Q: The target is a CAP domain-containing protein from Chitinophagaceae: MNQHRTGMGLAPLQWDKTIYTEAVEHSNDMAKHRVVFGHDGFDNRFNAIKSKLGYLRGGAENVALGHLDAQAVVNGWLHSPGHKKNIEGSYNLTAIGIAQSNDGNLYFTQIFIYKPN

The starting nanobody, numbered sequentially, is: QVKLQESGGGLVQPGGSLRLSCASSVPLSSEWYLGWYRQAPGKQRELVAGIARYGVTNYADSVKGRFTISRDDAKNTVFLQMNSLTTEDTAVYYCNANDPNIIFGSNYWGQGTQVTVSS

Predicted complex (target, then binder):
């Protein structure tokens, strides 16, 4: 992902543990069918991140489901206009959470955050 | 505005089969997660089956091996084939579509179709 951004002249995204915790939790919730696949509850995830990191000016989220490795997921997102827009967005922090369901499907959540200096 | 309309519900005997259809008023994107959920009286709505990008499917344990979800993008339709029905499958079945490109307002629901399994 950061190779794509630096190839476009964008600053690389920094990994963040607080974002990772929320991304993994959502992937687990989807994999356990506690929530539908998608973005339901993103407000709560954003607010949870904000409560620990302080002021945040923006956020976005990408999700994926399948029997894919991380590179395949990122490539799929880059061929999806809405997901690509998030990858190319004005963010500085990110993390990807991955969970596996009992049937072997993998659920991916990537959250993007802009935390001003 | 996306409208989803379910059809194919009804009364069926135990051991019987039904095929539910969900027609979309707009083209189904290959990126959308499409699902069937059900709600029995006094119970919470639960996942029955879903189909995601790349044709990846998932099923509730209670229906695995008996139900099959499929999609026909040329017809803008999602199907649920239900075999070996039992009285425990009696519920209102709802079609759901989720556009993962949209963070807010990304879920679309049908009005539901009643399936009743009774001898």
């Amino acid at each position: 992902m950061n190779q794509h951004r630096t190839g476009m002249g964008l600053a690389p995204l920094q990994w963040d543990k607080t974002i990772y915790t929320e991304a993994v939790e959502h992937s687990n919730d989807m994999a356990k069918h506690r929530v539908v696949f998608g973005h339901d509850g993103f407000d709560n995830r954003f607010n949870a991140i904000k409560s620990k990191l302080g002021y945040l000016r923006g956020g976005a989220e990408n999700v994926a489901l399948g029997h894919l490795d991380a590179q395949a997921v990122v490539n799929g997102w880059l061929h999806s206009p809405g997901h690509k827009k998030n990858i190319e967005g004005s963010y500085n922090l990110t993390a990807i959470g991955i969970a596996q369901s009992n049937d072997g499907n993998l659920y991916f959540t990537q959250i993007f955050i802009y935390k001003p200096n | 505005q996306v409208k989803l309309q379910e059809s194919g519900g009804g009364l069926v005997q135990p051991g019987g089969s039904l095929r539910l259809s969900c027609a979309s008023s707009v083209p189904l994107s290959s990126e959308w997660y499409l699902g069937w959920y059900r709600q029995a009286p006094g119970k919470q709505r639960e996942l029955v089956a879903g189909i995601a990008r790349y044709g990846v499917t998932n099923y509730a344990d209670s229906v695995k091996g008996r139900f099959t979800i499929s999609r026909d993008d040329a017809k803008n339709t999602v199907f649920l084939q239900m075999n070996s029905l039992t009285t425990e499958d009696t519920a209102v079945y709802y079609c759901n579509a989720n556009d993962p490109n949209i963070i807010f307002g990304s879920n679309y629901w049908g009005q539901g179709t009643q399936v009743t399994v009774s001898s």

A: Every structure and outcome here reflects a computer prediction of the interface, not a laboratory measurement.

Q: Does swapping the nanobody's asparagine 101 to leucine, in CDR3, strengthen or weaken the complex?

A: It is predicted to weaken it. Asn101 hydrogen-bonds to the target's Ser80 and to the backbone of Gly82 and His83. Leucine's side chain cannot make such bonds, which may explain why the variant finds no reliable pose.

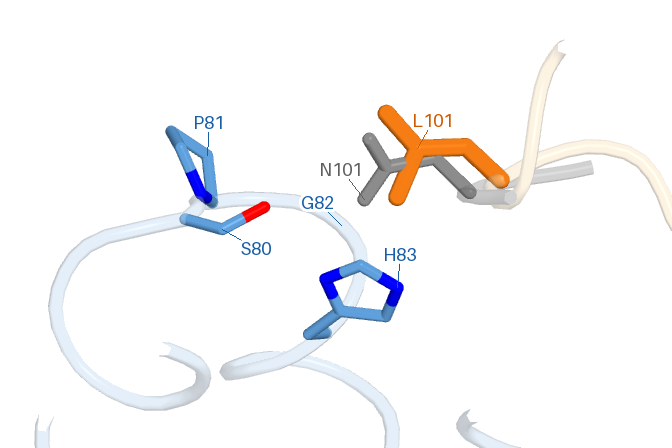
Asparagine 101 to leucine near the target's Ser80, Gly82 and His83, with the old side chain gray, the new one orange and target residues blue. Throughout, dashed lines are the polar contacts of just the one model drawn; the text goes by what most predictions agree on, which may be fewer bonds.

Q: In what direction, if any, would isoleucine 103 to arginine, also in CDR3, move binding?

A: Downward, in the prediction. Ile103 rests against the target's His39, Phe42 and Ala60, while the arginine variant has no convincing placement. A long, charged side chain probably fits poorly on this partly hydrophobic patch.

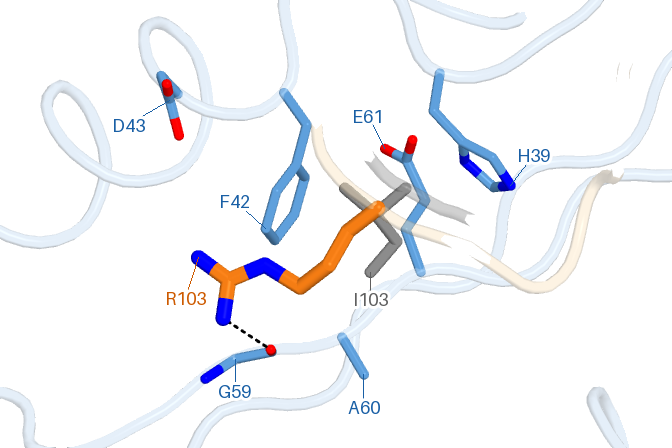
Isoleucine 103 to arginine near the target's His39, Phe42 and Ala60.

Q: Is the variant with asparagine 96 to leucine, at the base of CDR3, a stronger binder than the current lead?

A: Yes, it is predicted to be stronger. Asn96 has no lasting contact with the target, whereas leucine meets the target's Val36, plausibly adding a hydrophobic contact. This design becomes the current lead.

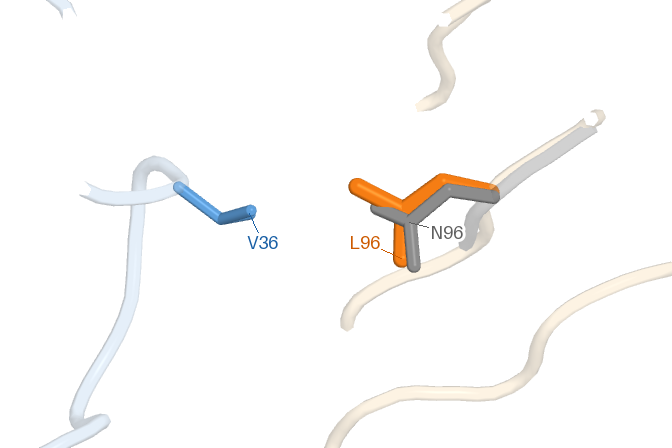
Asparagine 96 to leucine beside the target's Val36.

Q: With Leu96 in place, does isoleucine 103 to leucine strengthen or weaken the complex?

A: Neither, by the prediction, so Ile103 stays. Leucine keeps the target's His39 and Phe42 but loses Ala60 and Glu61, both of which isoleucine touches in the current lead. This change of shape seems tolerated.

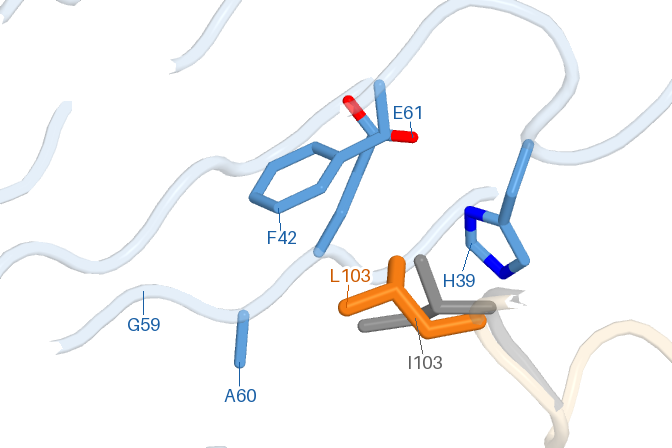
Isoleucine 103 to leucine near the target's His39, Phe42, Ala60 and Glu61.

Q: Which way, if any, would tyrosine 33 to phenylalanine, in CDR1, move binding?

A: Sharply downward, as modelled. Tyr33 lies against the target's Phe37 and Leu65, and the variant has no dependable pose. Only the hydroxyl is removed, and it has no evident hydrogen bond to the target, so the contacts do not explain the drop.

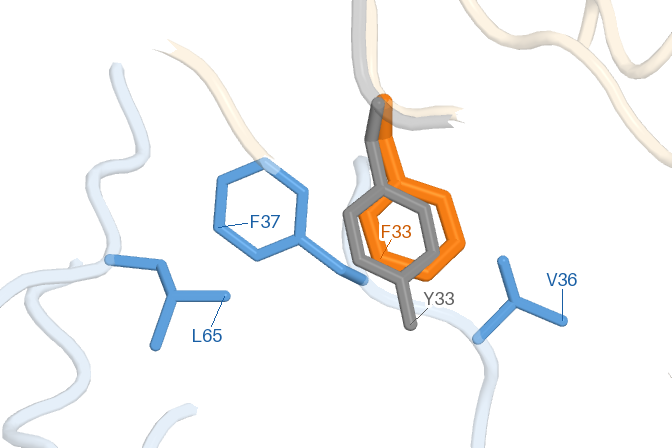
Tyrosine 33 to phenylalanine, laid onto the earlier design's pose, near the target's Phe37 and Leu65.

Q: Does tyrosine 33 to asparagine give a stronger binder than the current lead?

A: No, a far weaker one is predicted, with no settled pose. Small, polar asparagine presumably cannot replace the broad ring against the target's Phe37 and Leu65.

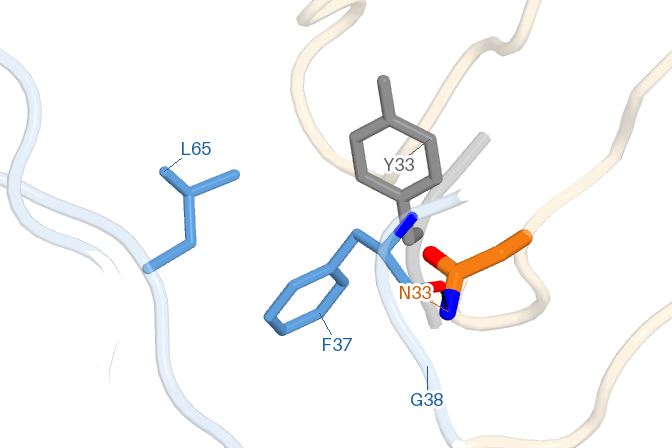
Tyrosine 33 to asparagine near the target's Phe37 and Leu65.

Q: Does proline 100 to threonine, in CDR3, strengthen or weaken the complex?

A: The prediction shows neither, and Pro100 stays. Both residues hydrogen-bond through their backbone to the target's His39 and His83. Threonine trades packing on His83 for the target's Phe37 and Val63, suggesting that another compact residue can serve if the backbone bonds survive.

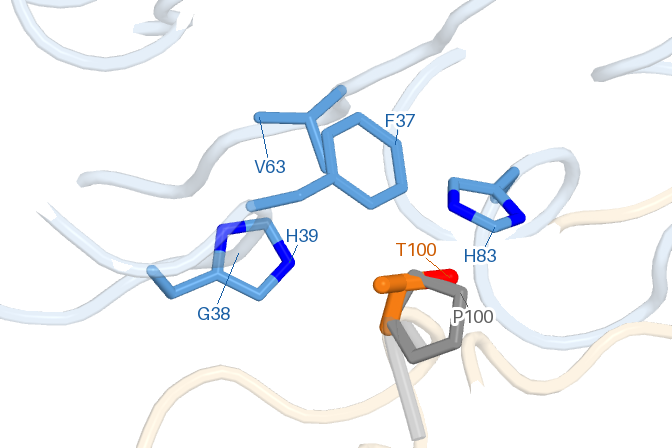
Proline 100 to threonine near the target's Phe37, His39, Val63 and His83.

Q: In what direction would isoleucine 103 to phenylalanine move binding, if at all?

A: Predicted binding goes down. The ring keeps the target's His39, Phe42 and Ala60 but loses Glu61. The nanobody gains contacts elsewhere, with the target's Leu65 and Phe37, yet they apparently cannot make up for a bulkier residue here.

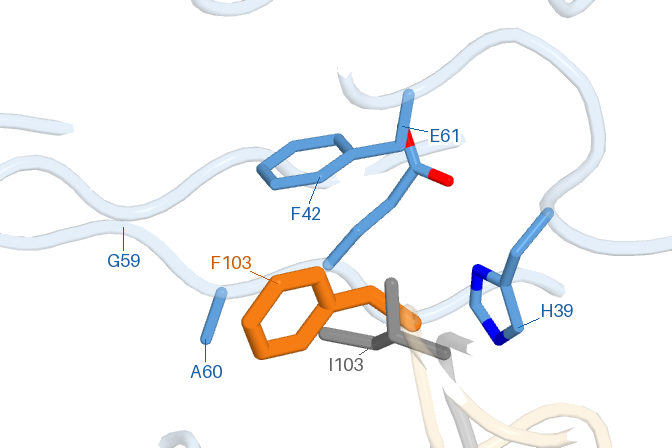
Isoleucine 103 to phenylalanine near the target's His39, Phe42, Ala60 and Glu61.

Q: Is the tyrosine 33 to aspartate variant a stronger binder than the current lead?

A: No, it is expected to be much weaker, and its placement is uncertain. Aspartate removes the ring and would bring a negative charge toward the target's nonpolar Phe37 and Leu65, probably a poor match.

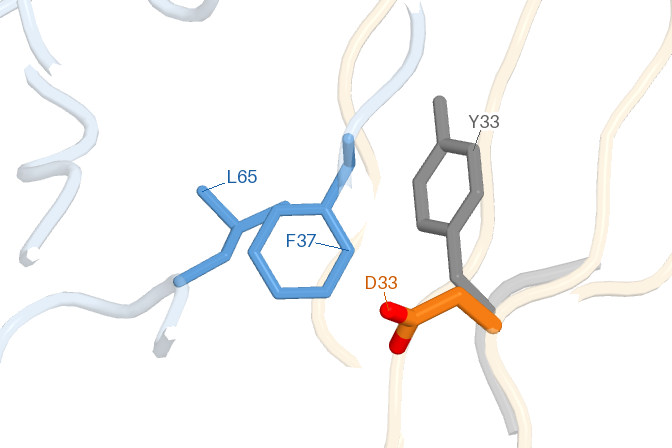
Tyrosine 33 to aspartate, laid onto the earlier design's pose, near the target's Phe37 and Leu65.

Q: Does proline 100 to lysine strengthen or weaken the complex?

A: It weakens the modelled complex greatly, leaving no trustworthy pose. Since threonine is tolerated, losing proline's ring is unlikely to be the whole cause. Lysine's length and charge may disturb the backbone's approach to the target's His39 and His83.

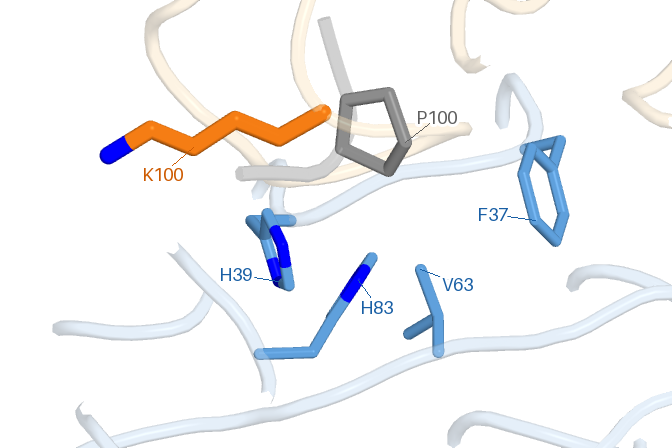
Proline 100 to lysine, laid onto the earlier design's pose, near the target's His39 and His83.

Q: Where, if anywhere, would asparagine 101 to threonine move binding?

A: Upward, in the prediction. Threonine gives up asparagine's hydrogen bonds to the target's Ser80, Gly82 and His83, and nestles against Gly82 and His83. Those bonds are therefore dispensable, and a compact polar side chain may simply fit better. Thr101 joins Leu96 in the current lead.

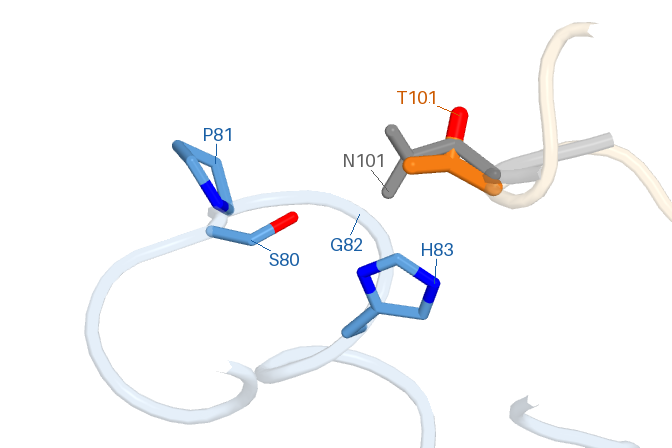
Asparagine 101 to threonine near the target's Ser80, Gly82 and His83.

Q: Does glutamate 31 to threonine, in CDR1, make a stronger binder than the current lead?

A: No, a weaker one is predicted. Glu31 touches and hydrogen-bonds to the target's Ser80, which threonine only grazes. The shorter side chain probably lacks the reach.

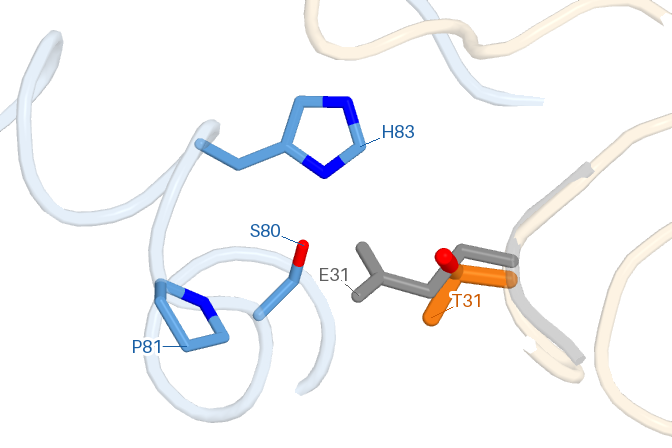
Glutamate 31 to threonine near the target's Ser80.

Q: Does threonine 101 to glutamate strengthen or weaken the complex?

A: It weakens the predicted complex. Glutamate keeps the target's Gly82 and His83 and adds hydrogen bonds to Ser80 and the Gly82 backbone. However, the nanobody's Glu31 loses its hold on Ser80, so the two acidic side chains may be competing for one partner.

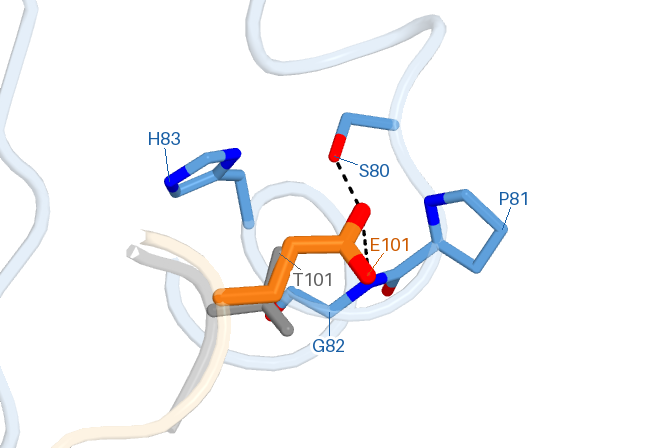
Threonine 101 to glutamate near the target's Ser80, Gly82 and His83.

Q: In what direction, if any, would asparagine 98 to leucine, in CDR3, move binding?

A: Predicted binding stays put, and Asn98 remains. Asparagine only brushes the target's Phe37 and Gly38, while leucine sits against Gly38. That gain may be offset as the nanobody's Tyr54 and Leu96 lose the target's Leu68 and Val36, respectively.

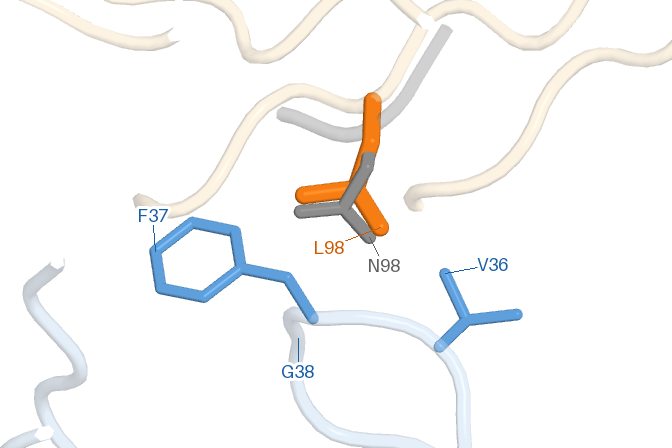
Asparagine 98 to leucine near the target's Val36, Phe37 and Gly38.

Q: Is the variant with phenylalanine 104 to asparagine, in CDR3, stronger than the current lead?

A: No, the two are predicted to be about equivalent, so Phe104 stays. Its ring leans on the target's Asp43, which asparagine scarcely reaches. With other contacts both gained and lost across the interface, the ring appears nonessential.

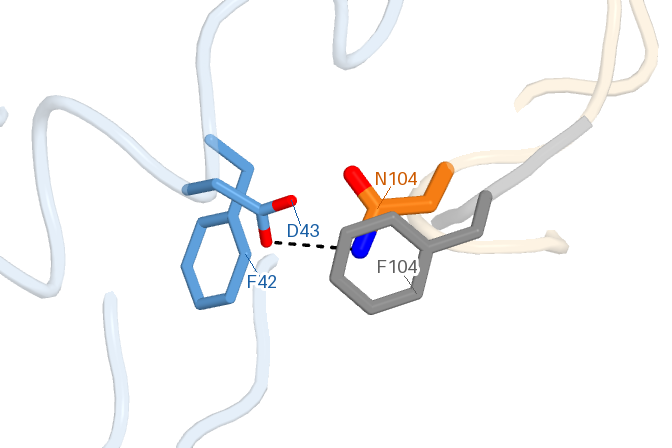
Phenylalanine 104 to asparagine near the target's Phe42 and Asp43.

Q: Does tyrosine 33 to arginine strengthen or weaken the complex?

A: It is predicted to weaken it severely, and no clear pose emerges. Like aspartate, arginine would offer a charge to the target's Phe37 and Leu65, a surface that seems to suit neither sign.

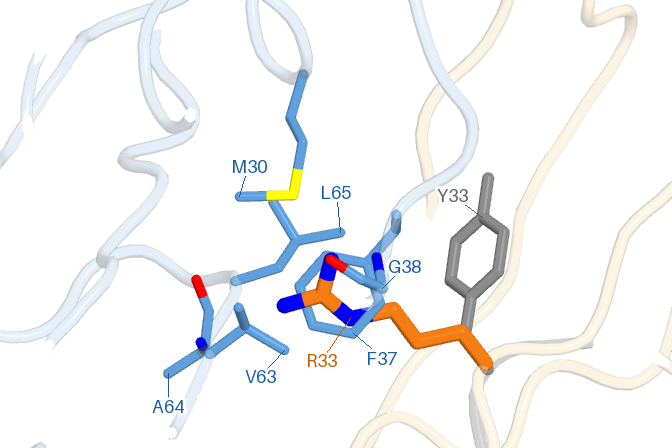
Tyrosine 33 to arginine, laid onto the earlier design's pose, near the target's Phe37 and Leu65.

Q: How would threonine 101 to isoleucine move binding, if at all?

A: Steeply downward, as computed. Both residues touch the target's Gly82 and His83, so the contacts alone do not explain it. Together with the leucine result, it suggests that this spot dislikes larger, purely hydrophobic side chains.

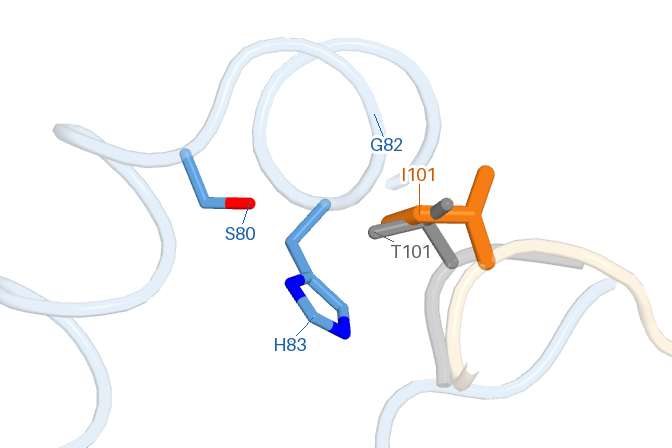
Threonine 101 to isoleucine near the target's Ser80, Gly82 and His83.

Q: Now that Thr101 is present, does tyrosine 33 to phenylalanine give a stronger binder than the current lead?

A: No, it is predicted to be weaker, though less drastically than before. This time the ring stays against the target's Phe37 and Leu65, and the nanobody's Pro100 also reaches Phe37. The hydroxyl seems to matter for a reason the contacts do not reveal.

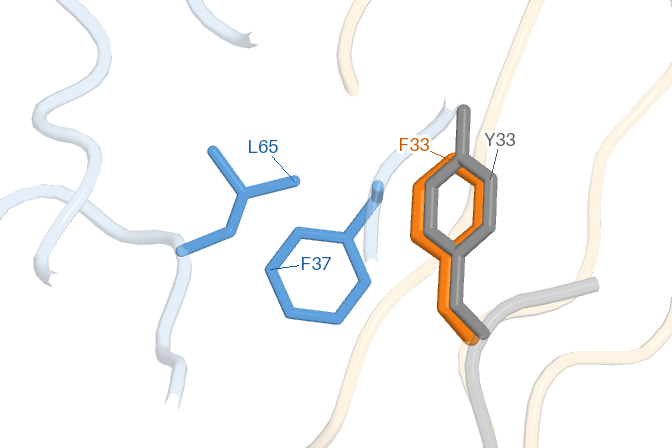
Tyrosine 33 to phenylalanine beside the target's Phe37 and Leu65.

Q: Does isoleucine 103 to threonine strengthen or weaken the complex?

A: It strengthens the predicted complex and is carried forward. Threonine keeps the target's Phe42 and Ala60, lets go of His39, and hydrogen-bonds to the backbone of Glu61. A small branched residue with a hydroxyl plausibly suits a strand that offers both packing and a polar backbone. The rest of the nanobody shifts too, gaining contacts with the target's Val36 and Phe37 and losing some with Leu65 and Leu68.

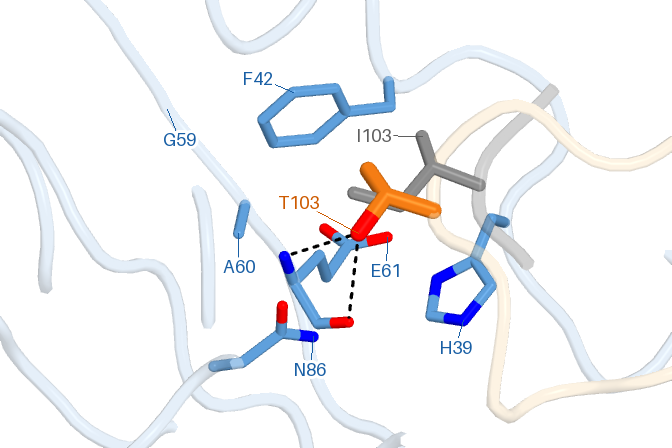
Isoleucine 103 to threonine near the target's His39, Phe42, Ala60 and Glu61.

Q: Which design is best overall?

A: The one combining Leu96, Thr101 and Thr103. It is predicted to bind far better than the start, with moderate confidence in the modelled interface. Its sequence is: QVKLQESGGGLVQPGGSLRLSCASSVPLSSEWYLGWYRQAPGKQRELVAGIARYGVTNYADSVKGRFTISRDDAKNTVFLQMNSLTTEDTAVYYCLANDPTITFGSNYWGQGTQVTVSS

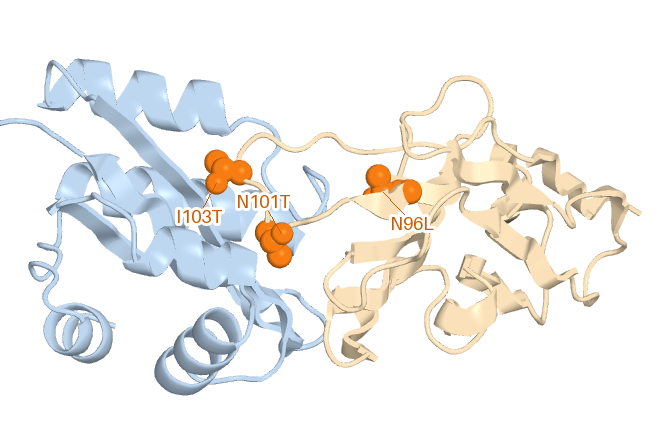
The whole final complex, with the target pale blue, the nanobody pale orange and the side chains that differ from the start as orange spheres.

Q: What does this target want from a binder?

A: The predictions favor hydrophobic cover for the target's Val36 and Phe37, supplied by the nanobody's Leu96 and Tyr33. Every replacement tried for that tyrosine fares worse, even phenylalanine.

In CDR3 they favor compact side chains: proline or threonine at 100, with the backbone bonded to the target's His39 and His83; threonine at 101, against its Gly82 and His83; and threonine at 103, against its Phe42 and Ala60 and bonded to its Glu61 backbone. In CDR1, they favor glutamate at 31, which reaches the target's Ser80. The nanobody's positions 98 and 104 look more forgiving, and its CDR2 contacts remain untested.

They disfavor charged residues at the nanobody's positions 33, 100, 101 and 103, leucine or isoleucine at 101, and a bulky ring at 103. Extra contacts alone do not guarantee better predicted binding, especially when they displace a neighbor's.